The target is dynein light chain from Opisthokonta: MADKQAETPAPREKLEAQIKSADMTEDMQQESIEVAQEAMSKFTIEKDIAQHIKRTFDERKGPTWHCIVGRNFGSFVTHETKHFIYFYLGHCAILLFKTQ

The starting nanobody, numbered sequentially along its chain: QVQLVESGGGVVQTGDSLMLSCTVSGHISSDNIIGWFRQTPRKQREFVAAITLIGGFLIYGNSVKGRFTVSRDNAKNMVYLRMNSLKPEDTAVYFCAVGDASSMVLDDVDDWDYWGQGTQVTVSS

Structure prediction before any mutation:
Amino acid sequence: MADKQAETPAPREKLEAQIKSADMTEDMQQESIEVAQEAMSKFTIEKDIAQHIKRTFDERKGPTWHCIVGRNFGSFVTHETKHFIYFYLGHCAILLFKTQ
Amino acid sequence: QVQLVESGGGVVQTGDSLMLSCTVSGHISSDNIIGWFRQTPRKQREFVAAITLIGGFLIYGNSVKGRFTVSRDNAKNMVYLRMNSLKPEDTAVYFCAVGDASSMVLDDVDDWDYWGQGTQVTVSS
Repeated sequence: MADKQAETPAPREKLEAQIKSADMTEDMQQESIEVAQEAMSKFTIEKDIAQHIKRTFDERKGPTWHCIVGRNFGSFVTHETKHFIYFYLGHCAILLFKTQ
Repeated sequence: QVQLVESGGGVVQTGDSLMLSCTVSGHISSDNIIGWFRQTPRKQREFVAAITLIGGFLIYGNSVKGRFTVSRDNAKNMVYLRMNSLKPEDTAVYFCAVGDASSMVLDDVDDWDYWGQGTQVTVSS
């Protein structure tokens, strides 16, 4: 008997984050991961996830934050020092950064 | 209101380098991101590289693995894609595009607002 996945949503209770690069405090890194986990529990559409993270950080930490998600980017270089974190969570690569 | 024109495509040989240019005209803001995609006849457009206008992030797709470099000349409103160590697999129509980096899905073509018409790059064996 073949084991088949069909219409059942996968549980997303706790995704393990894999931090790839960061320039922020450990507390803020943890908050970034927790907000991303919350967004992924609330939304299935990746754009809604990115928007939730950005808006949450704008509200809590002040503007202006940018949140870029995707599956097919795995490297970056910045020419400016800014508050940022780049991490994997589930199937997403997430880049979150502040500009001023 | 934003127009994008790619140039610099052509026929080259395996191992060659080539630089593509994207001229951006019209209204753009500091929240914009400018990116490069490519498309072969059998596939959807694939994300290649991007540069955020604010924050200065140069972002690369997994398939180009440090062979390509994206850069910008702010004074000329131009974005470049330097492609090194070209392979036949890099043969494609290359497009530049503009999106909003505030919150986006980078490799979703529907999340990019304006597109150029594309330039052909052909890499011979």

All structures and binding outcomes here are computed predictions, not measurements.

The binder's CDR3 residue Ala101 grazes target His66, Cys67 and Ile68, Ser103 rests against target Ala50 and Gln51, and Asp107 hydrogen-bonds to the target backbone at Arg71 and Asn72. Does changing alanine 101 to glutamate, serine 103 to alanine and aspartate 107 to glutamate strengthen, weaken or preserve binding?

Result: It greatly weakens predicted binding. No reliable pose emerges, and no single edit can be blamed.

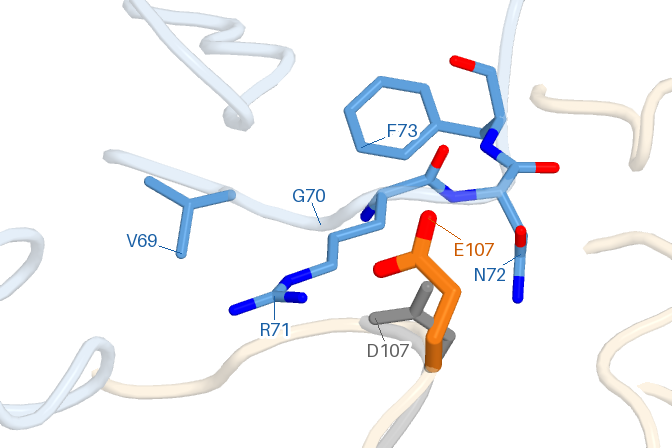
Aspartate 107 to glutamate, overlaid on the earlier pose near target Arg71 and Asn72, with the old side chain gray, the new orange and target residues blue. These views use one predicted model apiece and draw its polar contacts as dashes; the text counts only contacts that most of the models share.

In the binder's CDR2, Phe57 nestles among target Phe76, Thr78, Phe84, Leu95 and Phe97, while CDR3's Asp111 forms a salt bridge with target Lys47. True or false: phenylalanine 57 to leucine with aspartate 111 to asparagine boosts affinity.

Result: False; predicted affinity falls sharply. The pose is uncertain, perhaps because the variant sacrifices both hydrophobic bulk and a charge pair.

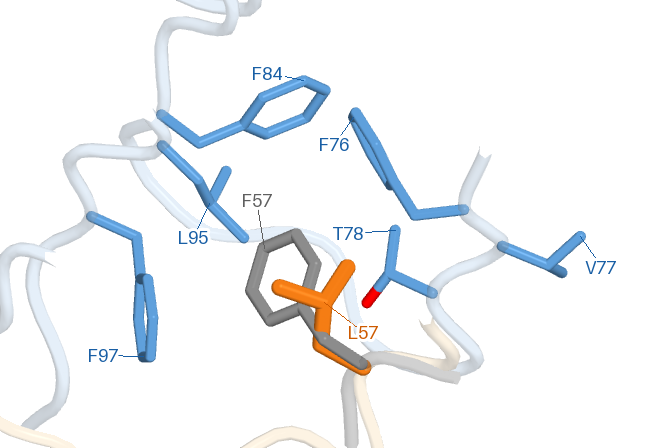
Phenylalanine 57 to leucine, overlaid on the earlier pose near target Phe76 and Phe97.

The backbone of binder Gly55, in CDR2, hydrogen-bonds to target Thr78. Does glycine 55 to asparagine improve affinity?

Result: No, predicted affinity drops steeply. The binder cannot be placed reliably; this loop may prefer glycine's flexibility.

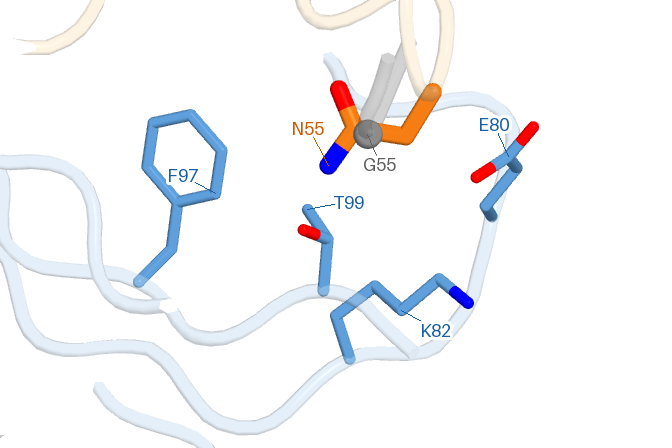
Glycine 55 to asparagine, overlaid on the earlier pose near target Glu80 and Lys82.

Beside the binder's Phe57, Leu58 pairs backbones with target Val77, and in CDR3, Val105 touches target Glu46, Lys47 and Val69. How does binding respond to phenylalanine 57 to serine, leucine 58 to isoleucine and valine 105 to isoleucine?

Result: It weakens greatly, by this estimate. No dependable pose forms. Small, polar serine plausibly leaves the target's hydrophobic patch uncovered.

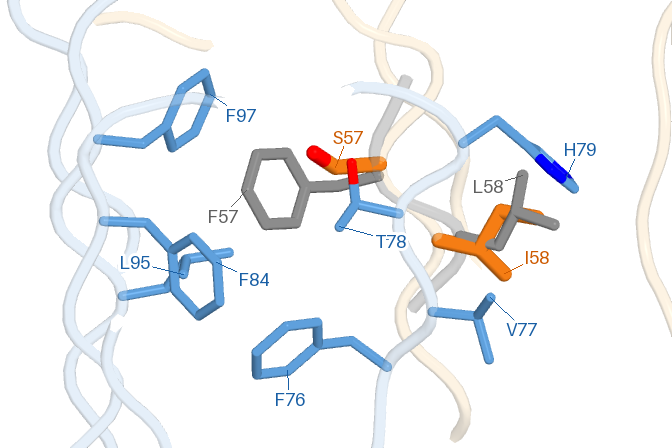
Phenylalanine 57 to serine and leucine 58 to isoleucine, overlaid on the earlier pose near target Phe76 and Val77.

Binder Leu58 also leans on target Val77, and binder Ala101 skims target His66. True or false: leucine 58 to glutamine with alanine 101 to histidine raises affinity.

Result: False; computed affinity plunges. Without a trustworthy pose, the cause is unclear.

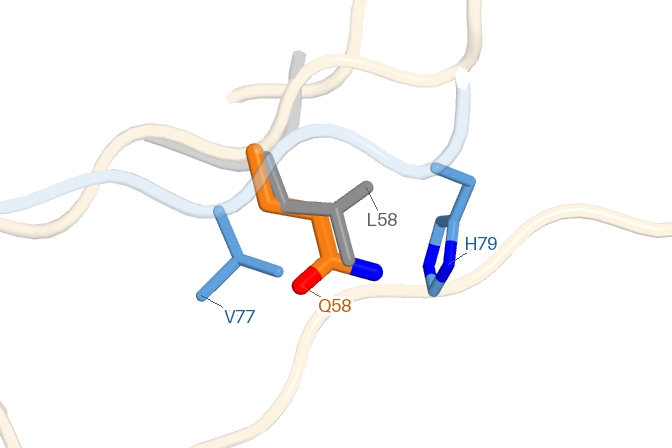
Leucine 58 to glutamine, overlaid on the earlier pose near target Val77 and His79.

The binder's CDR3 residue Met104 pairs backbones with target Cys67 and Val69 and touches Ile68; binder Asp111 bridges to target Lys47. Is affinity improved by methionine 104 to phenylalanine and aspartate 111 to glutamine?

Result: No, modelled affinity drops. Phe104 keeps methionine's contacts. Neutral Gln111 still touches target Lys47 but loses the salt bridge, the likelier cost.

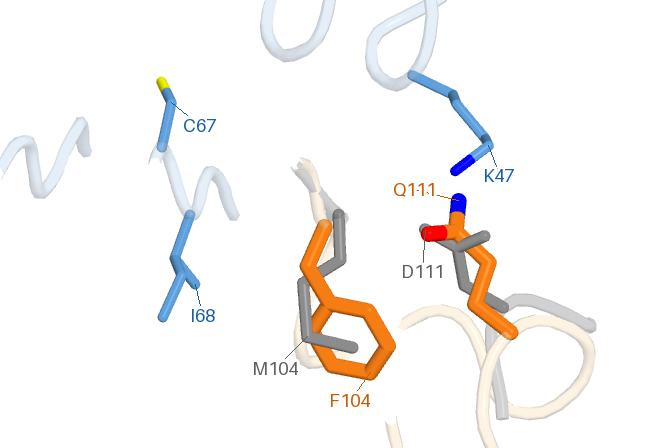
Methionine 104 to phenylalanine and aspartate 111 to glutamine, with target Lys47 and Ile68.

Binder Ile33, in CDR1, brushes target Ile68, Gly56 in CDR2 skirts target Val77 through Glu80, and Ser102 in CDR3 pairs backbones with target Cys67. What do isoleucine 33 to valine, glycine 56 to glutamate and serine 102 to glycine do to binding?

Result: They weaken it greatly, by this estimate. Gly102 keeps the pairing, but Val33 and Glu56 find no steady partner. Binder Asp31 and Gly55 lose hydrogen bonds, and Phe57 leaves target Leu95, suggesting disturbed loops.

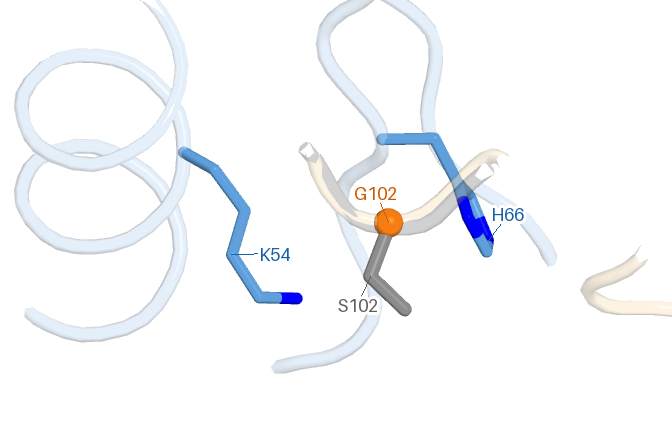
Serine 102 to glycine, with target Lys54 and His66.

Binder Phe57 covers the target's hydrophobic patch, Val105 touches target Val69, and Asp107 bonds to the target's Arg71 loop. True or false: phenylalanine 57 to arginine, valine 105 to proline and aspartate 107 to valine boost affinity.

Result: False; predicted affinity falls drastically. The pose is unresolved. Arginine may bury a charge, proline may distort the paired backbone, and valine lacks aspartate's hydrogen-bonding side chain.

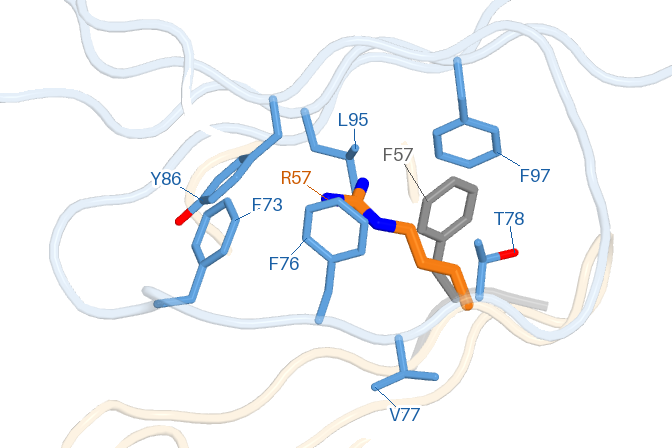
Phenylalanine 57 to arginine, overlaid on the earlier pose near target Phe76 and Leu95.

Binder Phe57 and Leu58 lie against target Phe76 and Val77, respectively. CDR3's Leu106 touches target Ile68 and Phe73 and pairs backbones with Val69. Do phenylalanine 57 to methionine, leucine 58 to lysine and leucine 106 to alanine improve affinity?

Result: Yes, predicted affinity improves, making this the best design so far. Met57 meets target Thr81, Phe84, Leu95 and Phe97, while Lys58 only grazes the target. Ala106 gives up target Ile68, but binder framework residues Phe47 and Asn62 gain contact with target Phe73. Flexible methionine may suit the patch, though the edits share the credit.

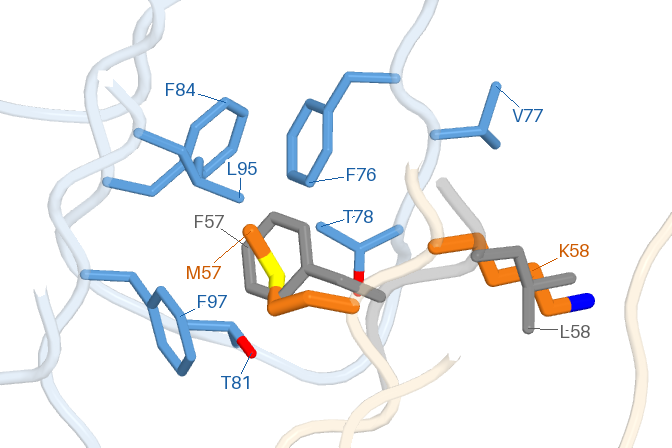
Phenylalanine 57 to methionine and leucine 58 to lysine, with target Val77, Phe84 and Phe97.

Binder Ser102 pairs with target Cys67, and binder Asp107 bonds to the target's Arg71 loop despite the like charge of target Glu46 nearby. Does serine 102 to aspartate with aspartate 107 to serine strengthen, weaken or preserve binding?

Result: It weakens it severely, by this estimate. Asp102 gains a salt bridge to target Lys54 and a hydrogen bond to His66, but Ser107 disengages and the framework contacts with target Phe73 vanish. Anchoring that loop probably matters more.

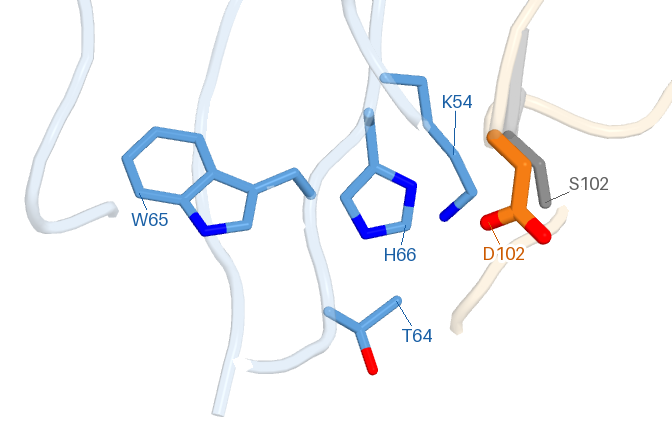
Serine 102 to aspartate, with target Lys54 and His66.

In the binder's CDR2, Thr52 touches target Phe97 and Ile54 touches target Thr99. True or false: threonine 52 to histidine with isoleucine 54 to valine raises affinity.

Result: False; computed affinity drops sharply. No convincing pose appears. Histidine may crowd the site, or valine may fall short.

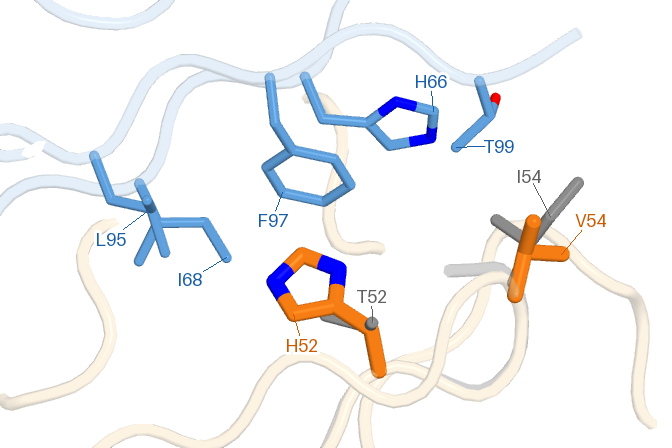
Threonine 52 to histidine and isoleucine 54 to valine, overlaid on the earlier pose near target Phe97 and Thr99.

Binder Ala101, Ser102 and Met104 run along the target strand from His66 to Val69. Do alanine 101 to leucine, serine 102 to glycine and methionine 104 to isoleucine improve affinity?

Result: No, predicted affinity drops. Backbone pairing survives and Leu101 reaches target His66, Ile68 and Phe97, but binder Met57 loses target Phe84 and binder Asp31 its bond to His66. The added bulk may displace neighbors.

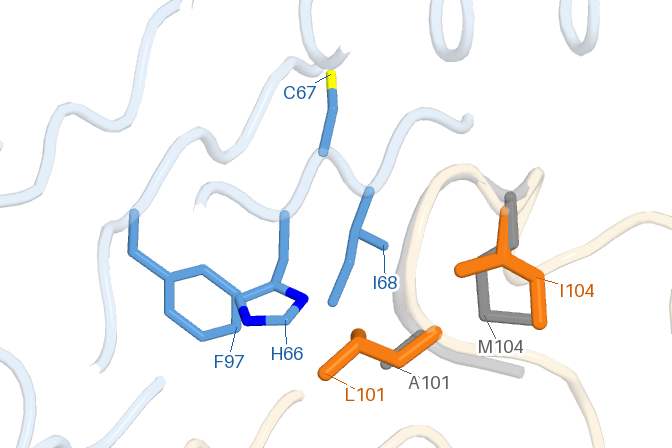
Methionine 104 to isoleucine and alanine 101 to leucine, with target Ile68 and Phe97.

Binder Gly55 now bonds to target Thr78 and Thr81, Ala101 skims target His66, and Ala106 touches target Phe73. How does binding fare with glycine 55 to asparagine, alanine 101 to leucine and alanine 106 to isoleucine?

Result: It is roughly preserved, by this estimate, so the edits are not kept. Asn55 bonds to target Thr81, and Leu101 and Ile106 both press on target Ile68, but binder Met57 again loses target Phe84. Gains and losses may cancel.

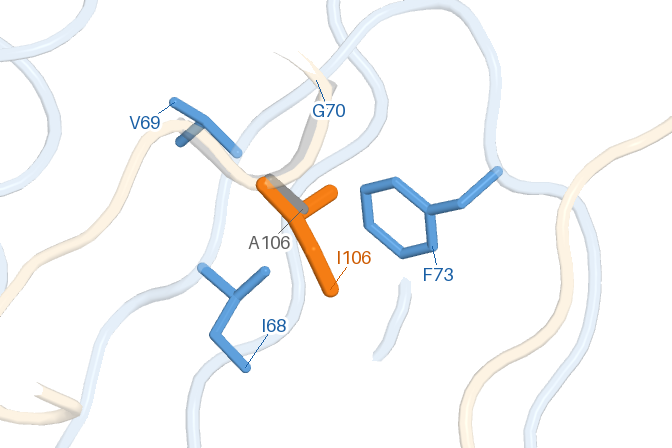
Alanine 106 to isoleucine, with target Ile68 and Phe73.

Binder Ile33 brushes target Ile68, and binder Asp111 bridges to target Lys47. True or false: isoleucine 33 to valine with aspartate 111 to histidine boosts affinity.

Result: False; modelled affinity plummets. The pose is unreliable. Losing the charge pair is plausible as a cause, though Val33 also appeared in an earlier steep decline.

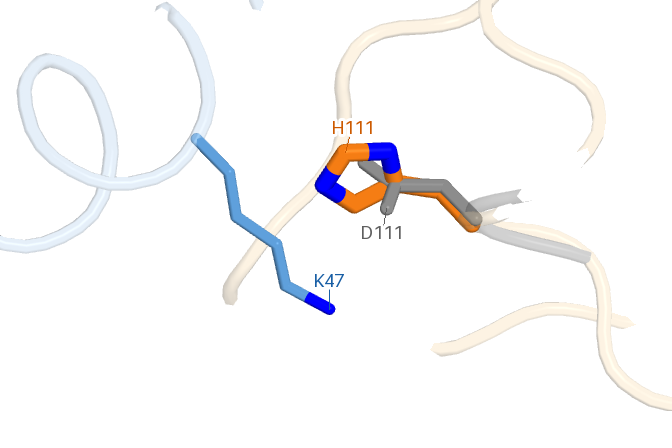
Aspartate 111 to histidine, overlaid on the earlier pose near target Lys47.

Binder Ser102 pairs with target Cys67, and Ser103 rests against Ala50 and Gln51 on the target's helix. Do serine 102 to glycine and serine 103 to alanine improve affinity?

Result: Yes, predicted affinity improves, and this becomes the best design so far. Ala103 adds contact with target Lys54. Binder Ala101 and Asp107 gain hydrogen bonds to target His66 and Asn72, respectively, although binder Asp31 loses its own. Smaller side chains may let CDR3 settle closer.

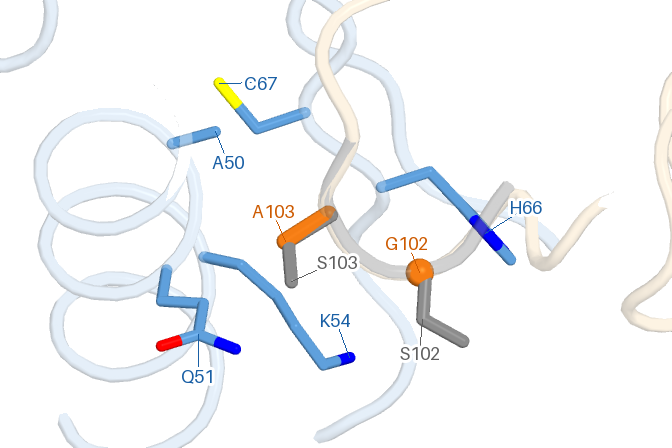
Serine 103 to alanine and serine 102 to glycine, with target Ala50, Lys54 and Cys67.

Binder Asp31, in CDR1, now only grazes target His66, and Gly55 bonds to target Thr81. What do aspartate 31 to asparagine and glycine 55 to asparagine do to binding?

Result: They greatly weaken it, by this estimate. No credible pose remains. Asn55 is the likelier culprit, given its effect alone, although one combination tolerated it.

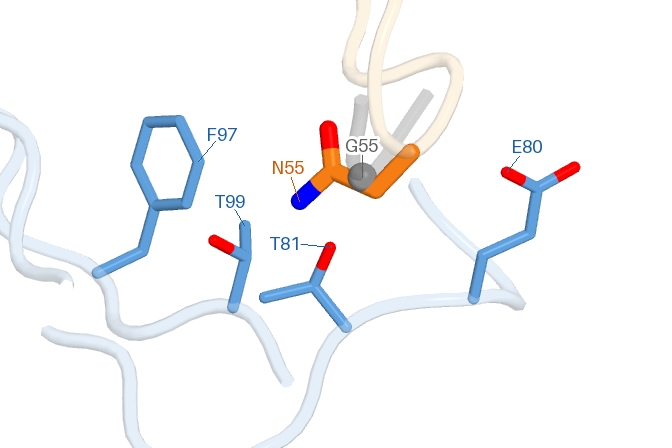
Glycine 55 to asparagine, overlaid on the earlier pose near target Glu80 and Thr81.

Binder Gly102 pairs with target Cys67, and Val105 touches target Glu46, Lys47 and Val69. True or false: glycine 102 to valine with valine 105 to asparagine raises affinity.

Result: False; predicted affinity falls steeply. Val102 meets target Lys54 and His66, but binder Ala103 loses Lys54 and Asn105 loses target Lys47. Bulk at 102 and polarity at 105 may unseat CDR3.

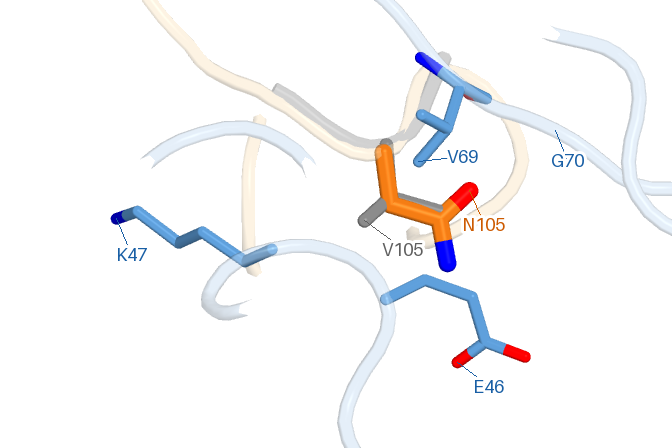
Valine 105 to asparagine, with target Glu46, Lys47 and Val69.

Binder Ala106 pairs backbones with target Val69 and touches Phe73. Does alanine 106 to isoleucine improve affinity?

Result: Yes, computed affinity improves, and the edit is kept. Ile106 adds contact with target Ile68, and binder Ile59 gains target Ile68 and Leu95. Fuller hydrophobic packing apparently outweighs the lost bond from binder Gly55 to target Thr81.

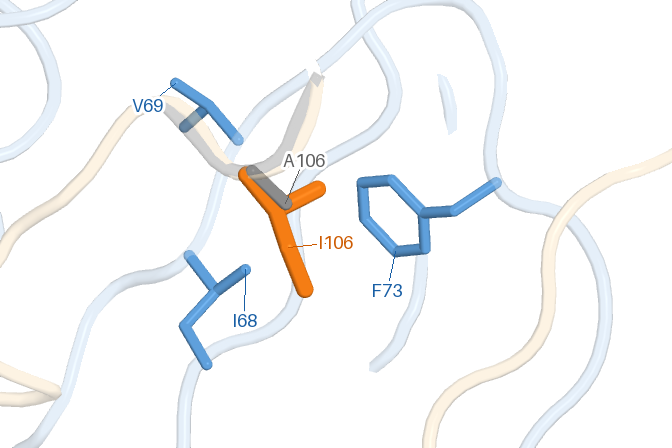
Alanine 106 to isoleucine, with target Ile68, Val69 and Phe73.

This variant is the best overall, with a confidently modelled interface and far better predicted binding than the start. It carries Met57, Lys58, Gly102, Ala103 and Ile106: QVQLVESGGGVVQTGDSLMLSCTVSGHISSDNIIGWFRQTPRKQREFVAAITLIGGMKIYGNSVKGRFTVSRDNAKNMVYLRMNSLKPEDTAVYFCAVGDAGAMVIDDVDDWDYWGQGTQVTVSS

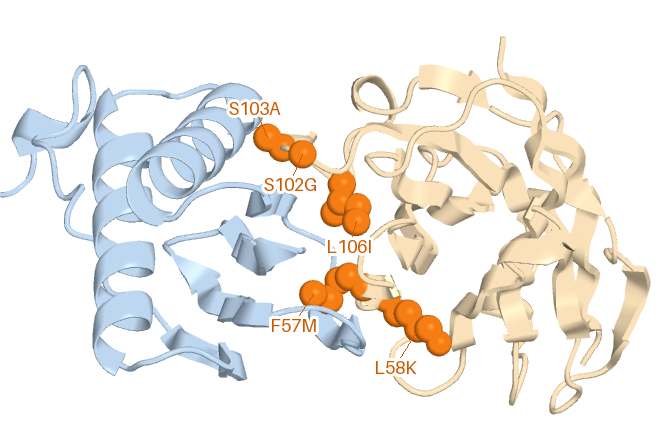
The final complex, target pale blue and binder pale orange, with changed side chains as orange spheres.

The predictions favor a binder that pairs backbones with two target strands: positions 102, 104 and 106 with Cys67 and Val69, and positions 58 and 60 with Gly74, Ser75 and Val77. They favor hydrophobic binder side chains between these strands, with methionine at 57 against target Leu95 and Phe97, and isoleucines at 59 and 106 against target Ile68 and Phe73. Near the target's helix, they favor small residues at binder 101 to 103 and valine at 105. Aspartates suit binder 107, for the target's Arg71 loop, and 111, for target Lys47.

The predictions discourage replacing binder Gly55 with asparagine. On the weaker evidence of combined edits, they also discourage polar or charged residues at 57, bulk at 102 and losing either aspartate.